# Mutations in a nanobody directed at a Bacteroidota Rieske domain-containing protein

Target, a Rieske domain-containing protein from Bacteroidota (possibly a single domain of it): MSTRRSFIKSGCAACLLTASGMSFLESCSTPLPMVKATGSKPGQVEVPLSSFTTGNMLVVRNKQLEYDVLLIKKEQSYKALYMRCTHEGVGLTAAANKIFCSAHGSVFDLDGNVVKEPALRPLKTYSTEVVNDQIIIHLT

Starting nanobody: QLQLVESGGGLVQAGGSLRLSCTASGSTGLAGWFRQGPGKEREFVAVISPDGDTTYYVDSVKGRFTISRDNAKNTLYLQMNSLKSEDTAVYYCAATLVDERNPLYWGKGTRVTVSS

In silico complex, binder last:
């Protein structure tokens, strides 16, 4: 049990700084952020815009979904990719700019398109919109 | 819950070879190598399926790099041959827990410098 470990542990505390707009070089290895979206209505998942702290991607988890959604910030929109492999129906892993299936080695890009077989169909996508300070992912 | 420790980085001349290792604190599922060059974003290098039977590489390393794993030792390897100056980067091991797809755990990285 860590005793608040102080601000100085391993230097990774500096990697949580997003102030001053990118003048600080990122040197730590951090996992892709995950958001448990608990304030959702049936058929919708709501994600605060503030959930994007660093980078342009995050994983959204909600009890209405069997698999997670990868939410990707684009210049003027958000893309929502359902993290279910279209070949075997297993969960996927996003890292860097690719989406990987461990079952039979399918790979998808960040638009959900297949870049390595055996999957032959793109990932399911959900439409999104921004309302107030929330990104709304429409499951229907 | 999963700790990953890379080793084998160092300075090597162009055309040379280097073998990276990554030891995990427990059994892993999907695993791979990523790298971050100076002033660049972290990029995918290679990934290997949990059983070791399926691999995928970024185009720039195909034919030169080989990913492998020894599940009995909880160890992931990257054999890097015909190294080029553009391979200079910090190399990171990444893996999921066995039977899990998320989260992906990361090592702290090992530096590879390829001099010309």
């Amino acid at each position: 049990m860590s005793t608040r470990r102080s601000f100085i542990k391993s230097g990774c505390a500096a990697c949580l700084l997003t102030a001053s707009g990118m003048s600080f070089l990122e040197s730590c290895s951090t996992p892709l952020p995950m958001v448990k979206a608990t304030g959702s209505k049936p058929g919708q998942v709501e994600v605060p815009l503030s959930s994007f702290t660093t980078g342009n991607m995050l994983v959204v988890r909600n009890k209405q979904l069997e698999y997670d959604v990868l939410l990707i910030k684009k210049e003027q929109s958000y893309k929502a990719l359902y993290m279910r492999c279209t070949h075997e129906g297993v969960g996927l892993t996003a890292a860097a700019n690719k989406i990987f299936c461990s079952a039979h080695g399918s790979v998808f890009d960040l638009d959900g398109n297949v870049v390595k077989e055996p999957a032959l169909r793109p990932l399911k996508t959900y439409s999104t919109e921004v309302v107030n300070d929330q990104i709304i992912i429409h499951l229907t | 819950q999963l700790q990953l420790v890379e080793s084998g980085g160092g300075l090597v001349q162009a055309g040379g070879s280097l073998r990276l290792s990554c030891t995990a604190s427990g059994s892993t599922g999907l695993a791979g190598w990523f790298r971050q060059g100076p002033g660049k974003e972290r990029e995918f290098v290679a990934v290997i399926s949990p059983d070791g039977d399926t691999t995928y590489y970024v185009d720039s390393v195909k034919g030169r790099f080989t990913i492998s794993r020894d599940n009995a030792k909880n160890t992931l390897y990257l054999q890097m041959n015909s190294l080029k100056s553009e391979d200079t980067a910090v190399y990171y091991c990444a893996a999921t827990l066995v039977d899990e797809r998320n989260p992906l755990y990361w090592g702290k990285g090992t530096r590879v410098t390829v001099s010309s």

The site comprised target strand residues Thr93, Ala95, Phe100 and Val107, along with loop residues including Ser29, Ala96, Ser102 and Lys116. The nanobody met it with both its complementarity-determining regions (CDRs) and its framework. Residues were numbered sequentially along each chain, without an antibody numbering scheme.

All structures, and all judgements of whether a mutation strengthened, weakened or maintained binding, were computed rather than measured. Each trial was built on and compared with the working design, the best obtained up to that point.

## Trial 1: Asn102Ser and Leu104Phe

In the binder's CDR3, Asn102 hydrogen-bonded to the backbone of target Leu92, and Leu104 rested against target Thr93. Replacing them with serine and phenylalanine was predicted to be helpful, and both mutations entered the working design.

The pose shifted. Binder Ser102 made a backbone hydrogen bond to target Thr93, while Phe104 covered target Thr93, Ala95 and Phe100. Binder Phe44 and Thr96 gained contacts, whereas Leu30 left target Thr93 and Arg101 moved toward target Arg61. The ring plausibly buried more nonpolar surface, although this trial did not separate the two mutations.

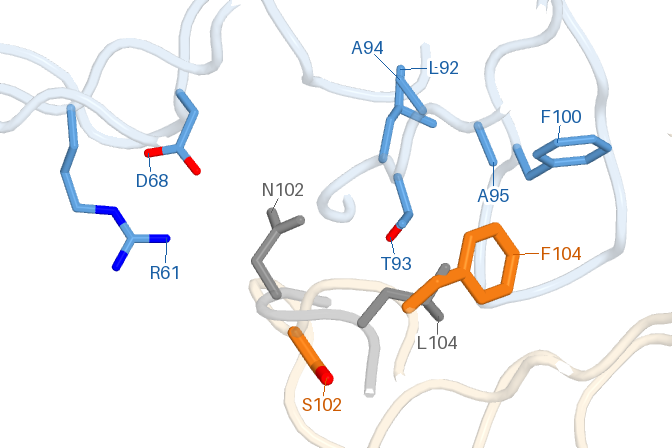
Asn102Ser and Leu104Phe near target Leu92, Thr93, Ala95 and Phe100, with old side chains gray, new ones orange and target residues blue. These views use one predicted model apiece and draw its polar contacts as dashes; some don't hold up in repeat predictions, and the text doesn't count them.

## Trial 2: Phe104Ala

Binder Phe104, lying across target Thr93, Ala95 and Phe100, was cut back to alanine. The predicted effect was strongly negative. No reliable pose emerged, probably because a methyl group could not cover the patch that the ring had occupied.

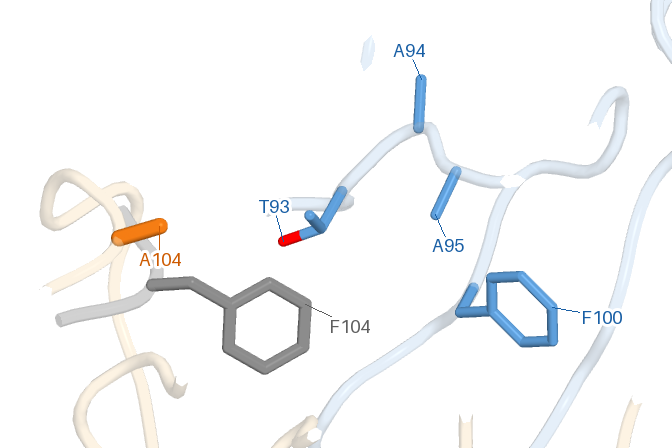
Phe104Ala with target Thr93, Ala94, Ala95 and Phe100.

## Trial 3: Phe104Ile

The same ring was exchanged for isoleucine, and the variant was predicted to bind more weakly. Ile104 still met target Thr93 and Ala95 but missed Phe100, and several contacts elsewhere rearranged. Hydrophobicity alone seemed insufficient without the reach and flat face of phenylalanine.

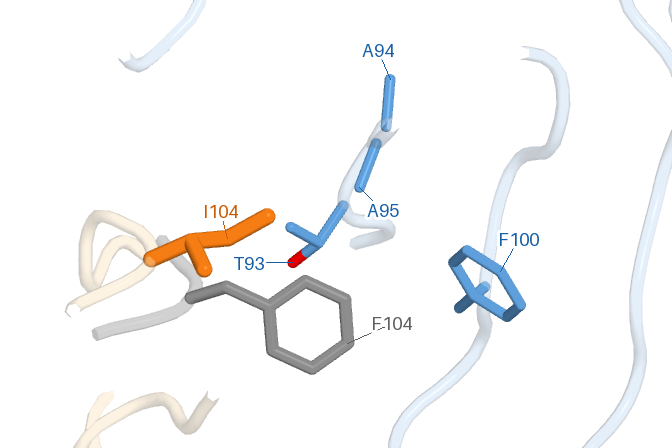
Phe104Ile beside target Thr93, Ala95 and Phe100.

## Trial 4: Phe104Tyr

Tyrosine added a hydroxyl to the binder ring that touched target Thr93, Ala95 and Phe100. This was expected to hurt greatly, and the binder could not be placed with confidence. The hydroxyl may have lacked room or a hydrogen-bonding partner on this largely nonpolar patch.

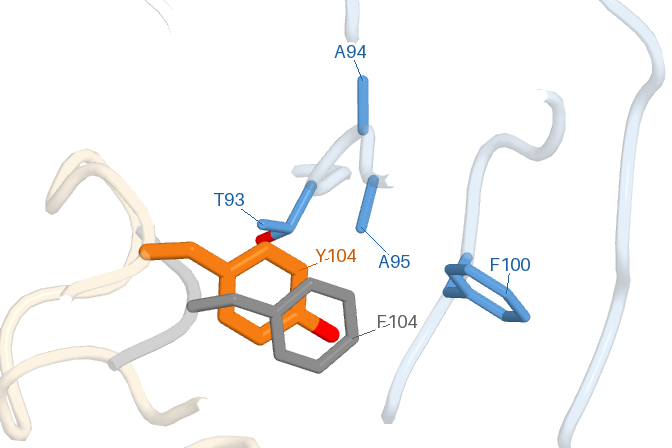
Phe104Tyr with target Thr93, Ala95 and Phe100.

## Trial 5: Arg101Tyr

Binder Arg101 formed a salt bridge with target Asp68 while lying against the like-charged target Arg61. Tyrosine in its place was predicted to be harmless but no improvement, so arginine stayed.

In a shifted pose, Tyr101 lay on target Gly91 and Leu92, and binder Thr96 left target Thr93. New packing and relief from repulsion may have offset the lost salt bridge.

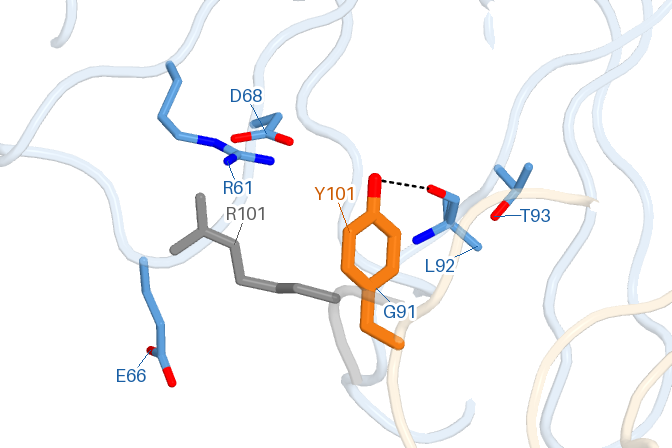
Arg101Tyr among target Arg61, Asp68, Gly91 and Leu92.

## Trial 6: Thr96Val

Binder Thr96, at the base of CDR3 and touching target Thr93, became the similarly shaped valine. The predicted effect was negative. Valine touched the same residue, so the contacts did not explain the result. The threonine hydroxyl may have supported the loop's conformation.

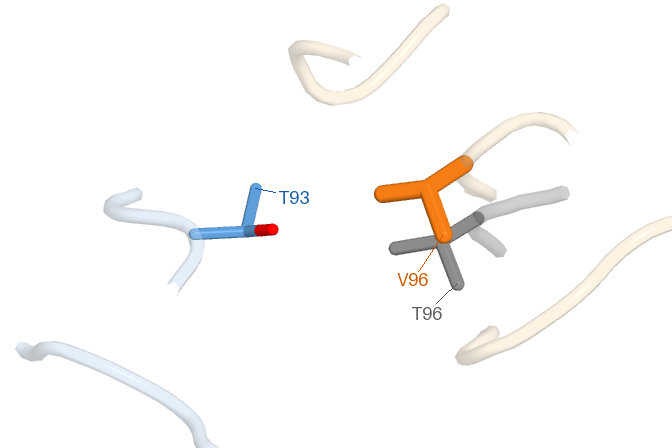
Thr96Val next to target Thr93.

## Trial 7: Thr54Ser and Phe104Ile

Thr54, in the binder's CDR2, sat against target His104, while binder Phe104 covered target Thr93, Ala95 and Phe100. Changing them to serine and isoleucine was predicted to be harmful.

Ser54 only grazed target His104, Gly105 and Lys116, and Ile104 retained just target Thr93. Because Phe104Ile had been unfavorable alone, the loss could not be assigned to Thr54Ser.

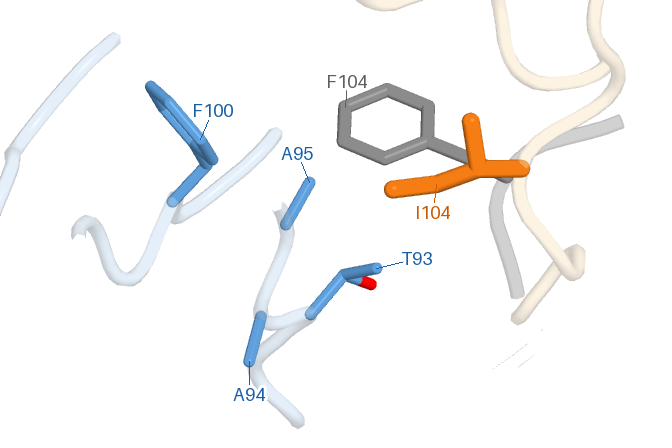
Phe104Ile near target Thr93, Ala94, Ala95 and Phe100.

## Trial 8: Leu30Trp and Ser49Tyr

Binder Leu30, in CDR1, contacted target Phe100 and Ser102, whereas Ser49, in CDR2, had no consistent partner. With tryptophan and tyrosine at these positions, the nanobody was predicted to bind far more weakly. No dependable pose was obtained. Crowding by one or both large rings was a plausible cause.

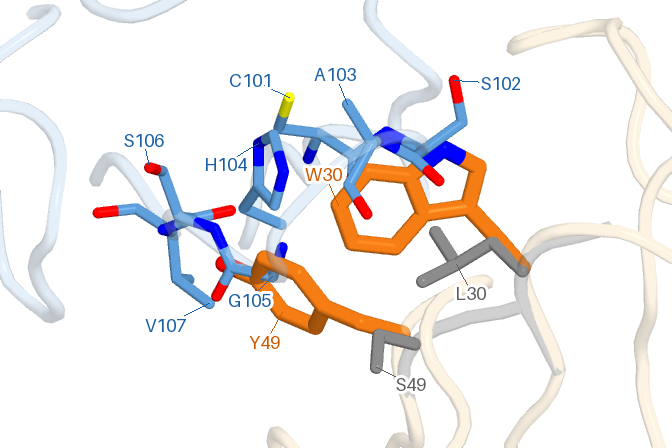
Leu30Trp and Ser49Tyr overlaid on the earlier design's pose, with target Cys101 through Val107.

## Trial 9: Thr55Gln

Glutamine replaced binder Thr55, a CDR2 residue that merely brushed target Lys116. Predicted binding was essentially unchanged, and the mutation was not kept. Gln55 made the same faint contact, suggesting that the longer side chain found nothing further to engage.

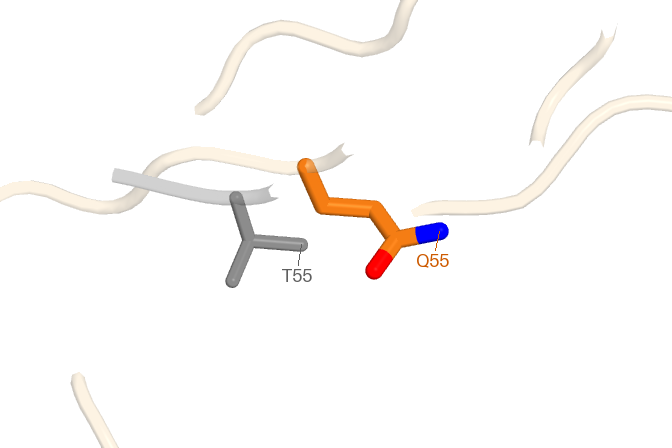
Thr55Gln, with no target residue near enough to draw.

## Trial 10: Arg101Asp

Aspartate reversed the charge of binder Arg101, which lay by target Arg61 and Asp68. The mutation was expected to hurt. Asp101 scarcely reached target Gly91 and formed no salt bridge with Arg61, although binder Tyr56 gained contact with target Val115. The pairing with target Asp68 was apparently lost without adequate replacement.

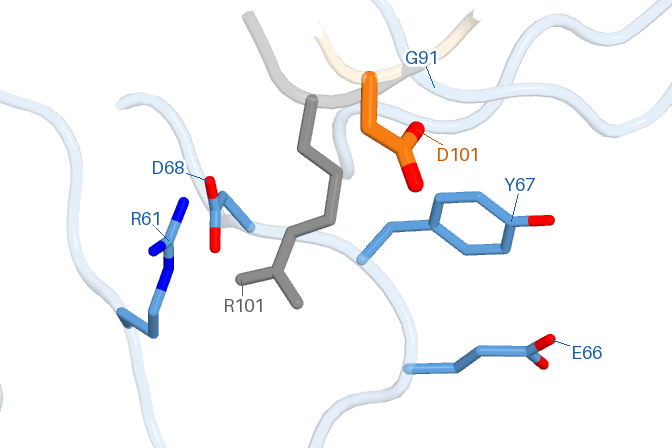
Arg101Asp with target Arg61, Glu66, Asp68 and Gly91.

## Trial 11: Arg101Glu

The longer acid, glutamate, next replaced the arginine paired with target Asp68. This variant was predicted to bind more weakly.

The pose shifted, Glu101 hydrogen-bonded to the backbone of target Gly91, and binder Thr96 lost target Thr93. Neither acid paired with target Arg61, perhaps because the target's nearby Glu66 and Asp68 disfavored another negative charge.

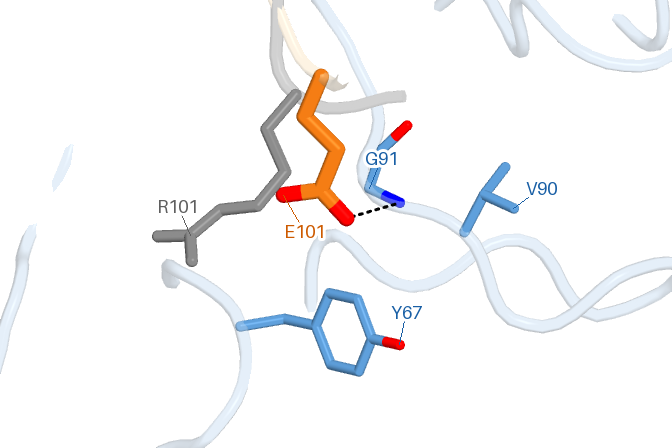
Arg101Glu near target Tyr67, Val90 and Gly91, with the old binder overlaid on the new pose.

## Trial 12: Tyr56Met and Thr96Val

Binder Tyr56, at the edge of CDR2, leaned on target Val107 and Lys116, and binder Thr96 touched target Thr93. Substituting methionine and valine had a negative predicted effect.

Both new residues kept those partners, though binder Arg101 no longer rested on target Arg61. Thr96Val had been unfavorable by itself, leaving the role of Tyr56Met unresolved.

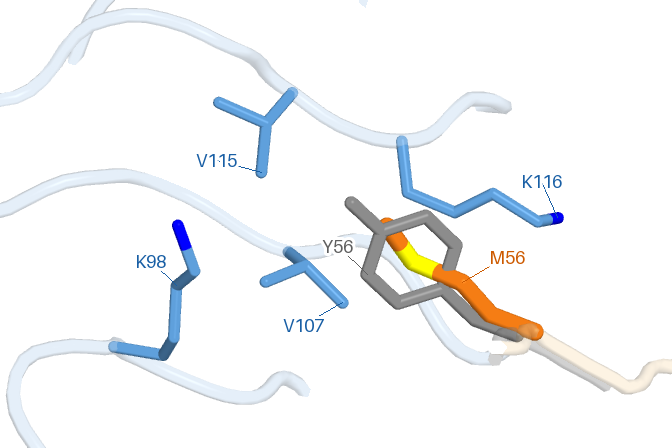
Tyr56Met with target Lys98, Val107, Val115 and Lys116.

## Trial 13: Glu100Ser and Phe104Arg

In CDR3, Glu100 lay against target Val90, and Phe104 against target Thr93, Ala95 and Phe100. Converting them to serine and arginine was predicted to be very harmful, and the pose became uncertain. A charge on the nonpolar patch was the likelier cause, given the sensitivity of binder position 104, but neither mutation was tried alone.

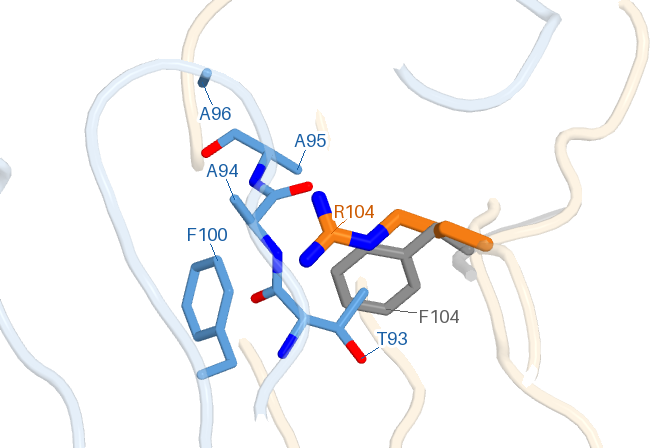
Phe104Arg overlaid on the earlier design's pose, with target Thr93 through Ala96 and Phe100.

## Trial 14: Glu100Ala

Binder Glu100, in contact with target Val90, was shortened to alanine. The variant was predicted to bind more tightly and became the working design.

Ala100 only skimmed target Gly91, so added contact did not account for the gain. Removing a carboxylate from beside a hydrophobic residue may have lowered the cost of shedding water.

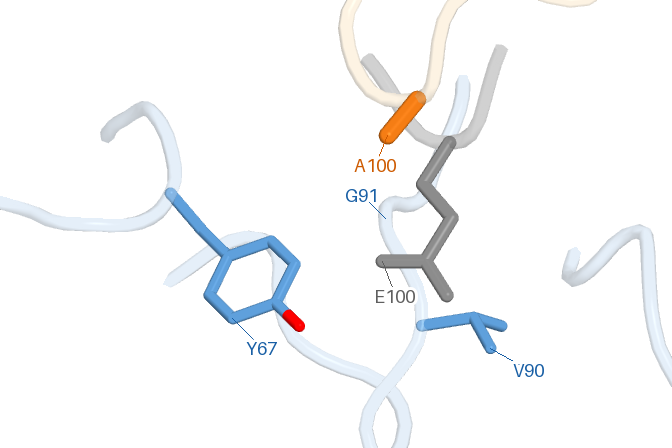
Glu100Ala beside target Tyr67, Val90 and Gly91.

## Trial 15: Thr55Pro

Proline replaced binder Thr55, which lightly touched target Lys116. The predicted effect was strongly negative. The contact was unchanged and offered no explanation. Since glutamine had been tolerated, the likely cause lay in the backbone, where proline restricts geometry and removes a hydrogen-bond donor.

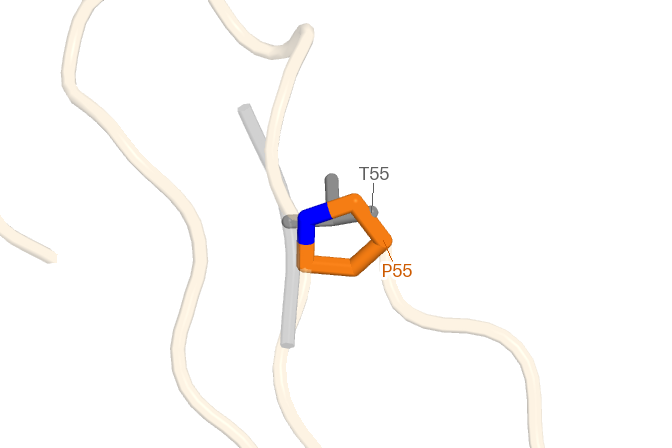
Thr55Pro, with no target residue within drawing distance.

## Trial 16: Ser49Asn

Binder Ser49, now in marginal contact with target Ser102, became asparagine. The mutation was expected to help and was carried into the working design.

Asn49 brushed both Ser102 and Ala103 of the target. A modestly longer polar side chain may have fitted this loop better, though such faint contacts gave little explanation.

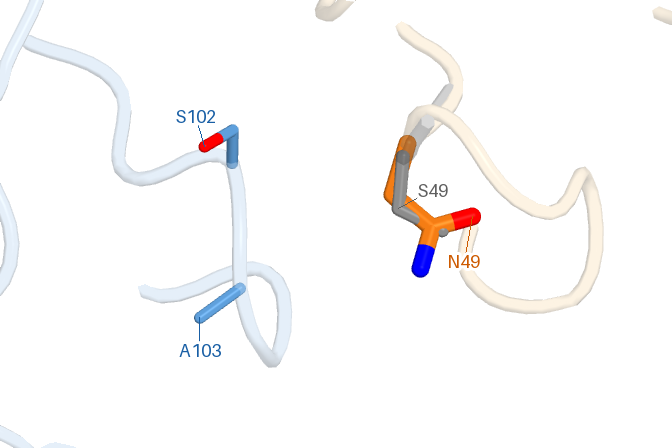
Ser49Asn next to target Ser102 and Ala103.

## Trial 17: Asn49Ser and Thr54Ser

Binder Asn49 grazed target Ser102 and Ala103, and binder Thr54 grazed target His104, Gly105 and Lys116. With serine at both positions, the nanobody was predicted to bind much more weakly.

Ser49 lost target Ala103, while Ser54 hydrogen-bonded to target Lys116 and the His104 backbone. The pose shifted, however, and binder Pro103 and Tyr105 left target Pro31. Undoing Ser49Asn probably contributed, and the new hydrogen bonds may have come at the expense of CDR3 packing.

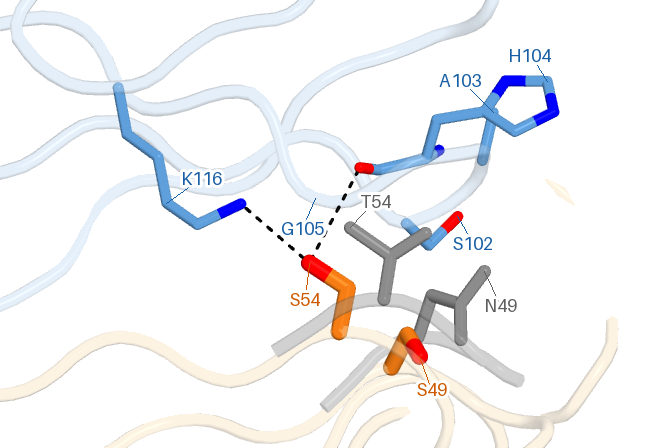
Asn49Ser and Thr54Ser with target Ser102 through Gly105 and Lys116.

## The final design: Ser49Asn, Glu100Ala, Asn102Ser and Leu104Phe

The best design was that of trial 16. It was predicted to bind far more tightly than the starting nanobody, and its interface was modelled with confidence.

Final nanobody: QLQLVESGGGLVQAGGSLRLSCTASGSTGLAGWFRQGPGKEREFVAVINPDGDTTYYVDSVKGRFTISRDNAKNTLYLQMNSLKSEDTAVYYCAATLVDARSPFYWGKGTRVTVSS

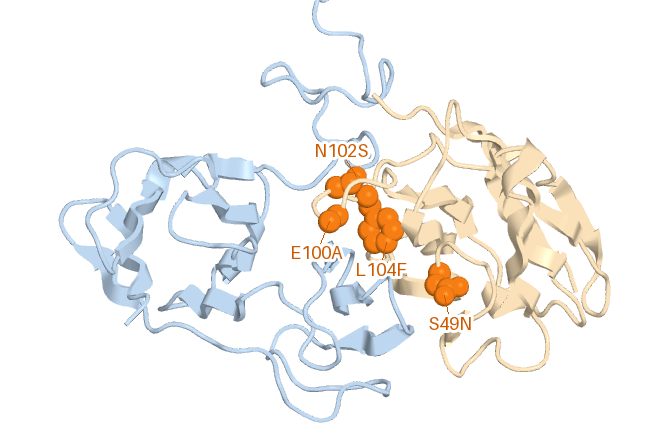
The whole final complex, with the target pale blue, the binder pale orange and side chains that differ from the start as orange spheres.

## What this target wants from a binder

The predictions favored nonpolar coverage of target Thr93, Ala95 and Phe100, with phenylalanine at binder position 104. Alanine, isoleucine and even tyrosine all fared worse there. Binder Leu30, Phe34, Phe44 and Val47 also surrounded target Phe100, although their separate contributions were untested. Farther out, binder Tyr56 met target Val107 and Lys116, binder Pro103 and Tyr105 met target Pro31, and binder Arg42 and Trp106 met target Ser29.

Around this core, the favored binder had threonine at 96, alanine rather than glutamate at 100, and asparagine rather than serine at 49. Its Ser102 supplied a backbone hydrogen bond but was never assessed alone. Position 101 accepted either arginine, paired with target Asp68, or tyrosine.

The predictions argued against acids at binder position 101, proline at 55, and large aromatics at 30 and 49 together. They also disfavored serines at both 49 and 54, a combination that gained hydrogen bonds but lost packing elsewhere.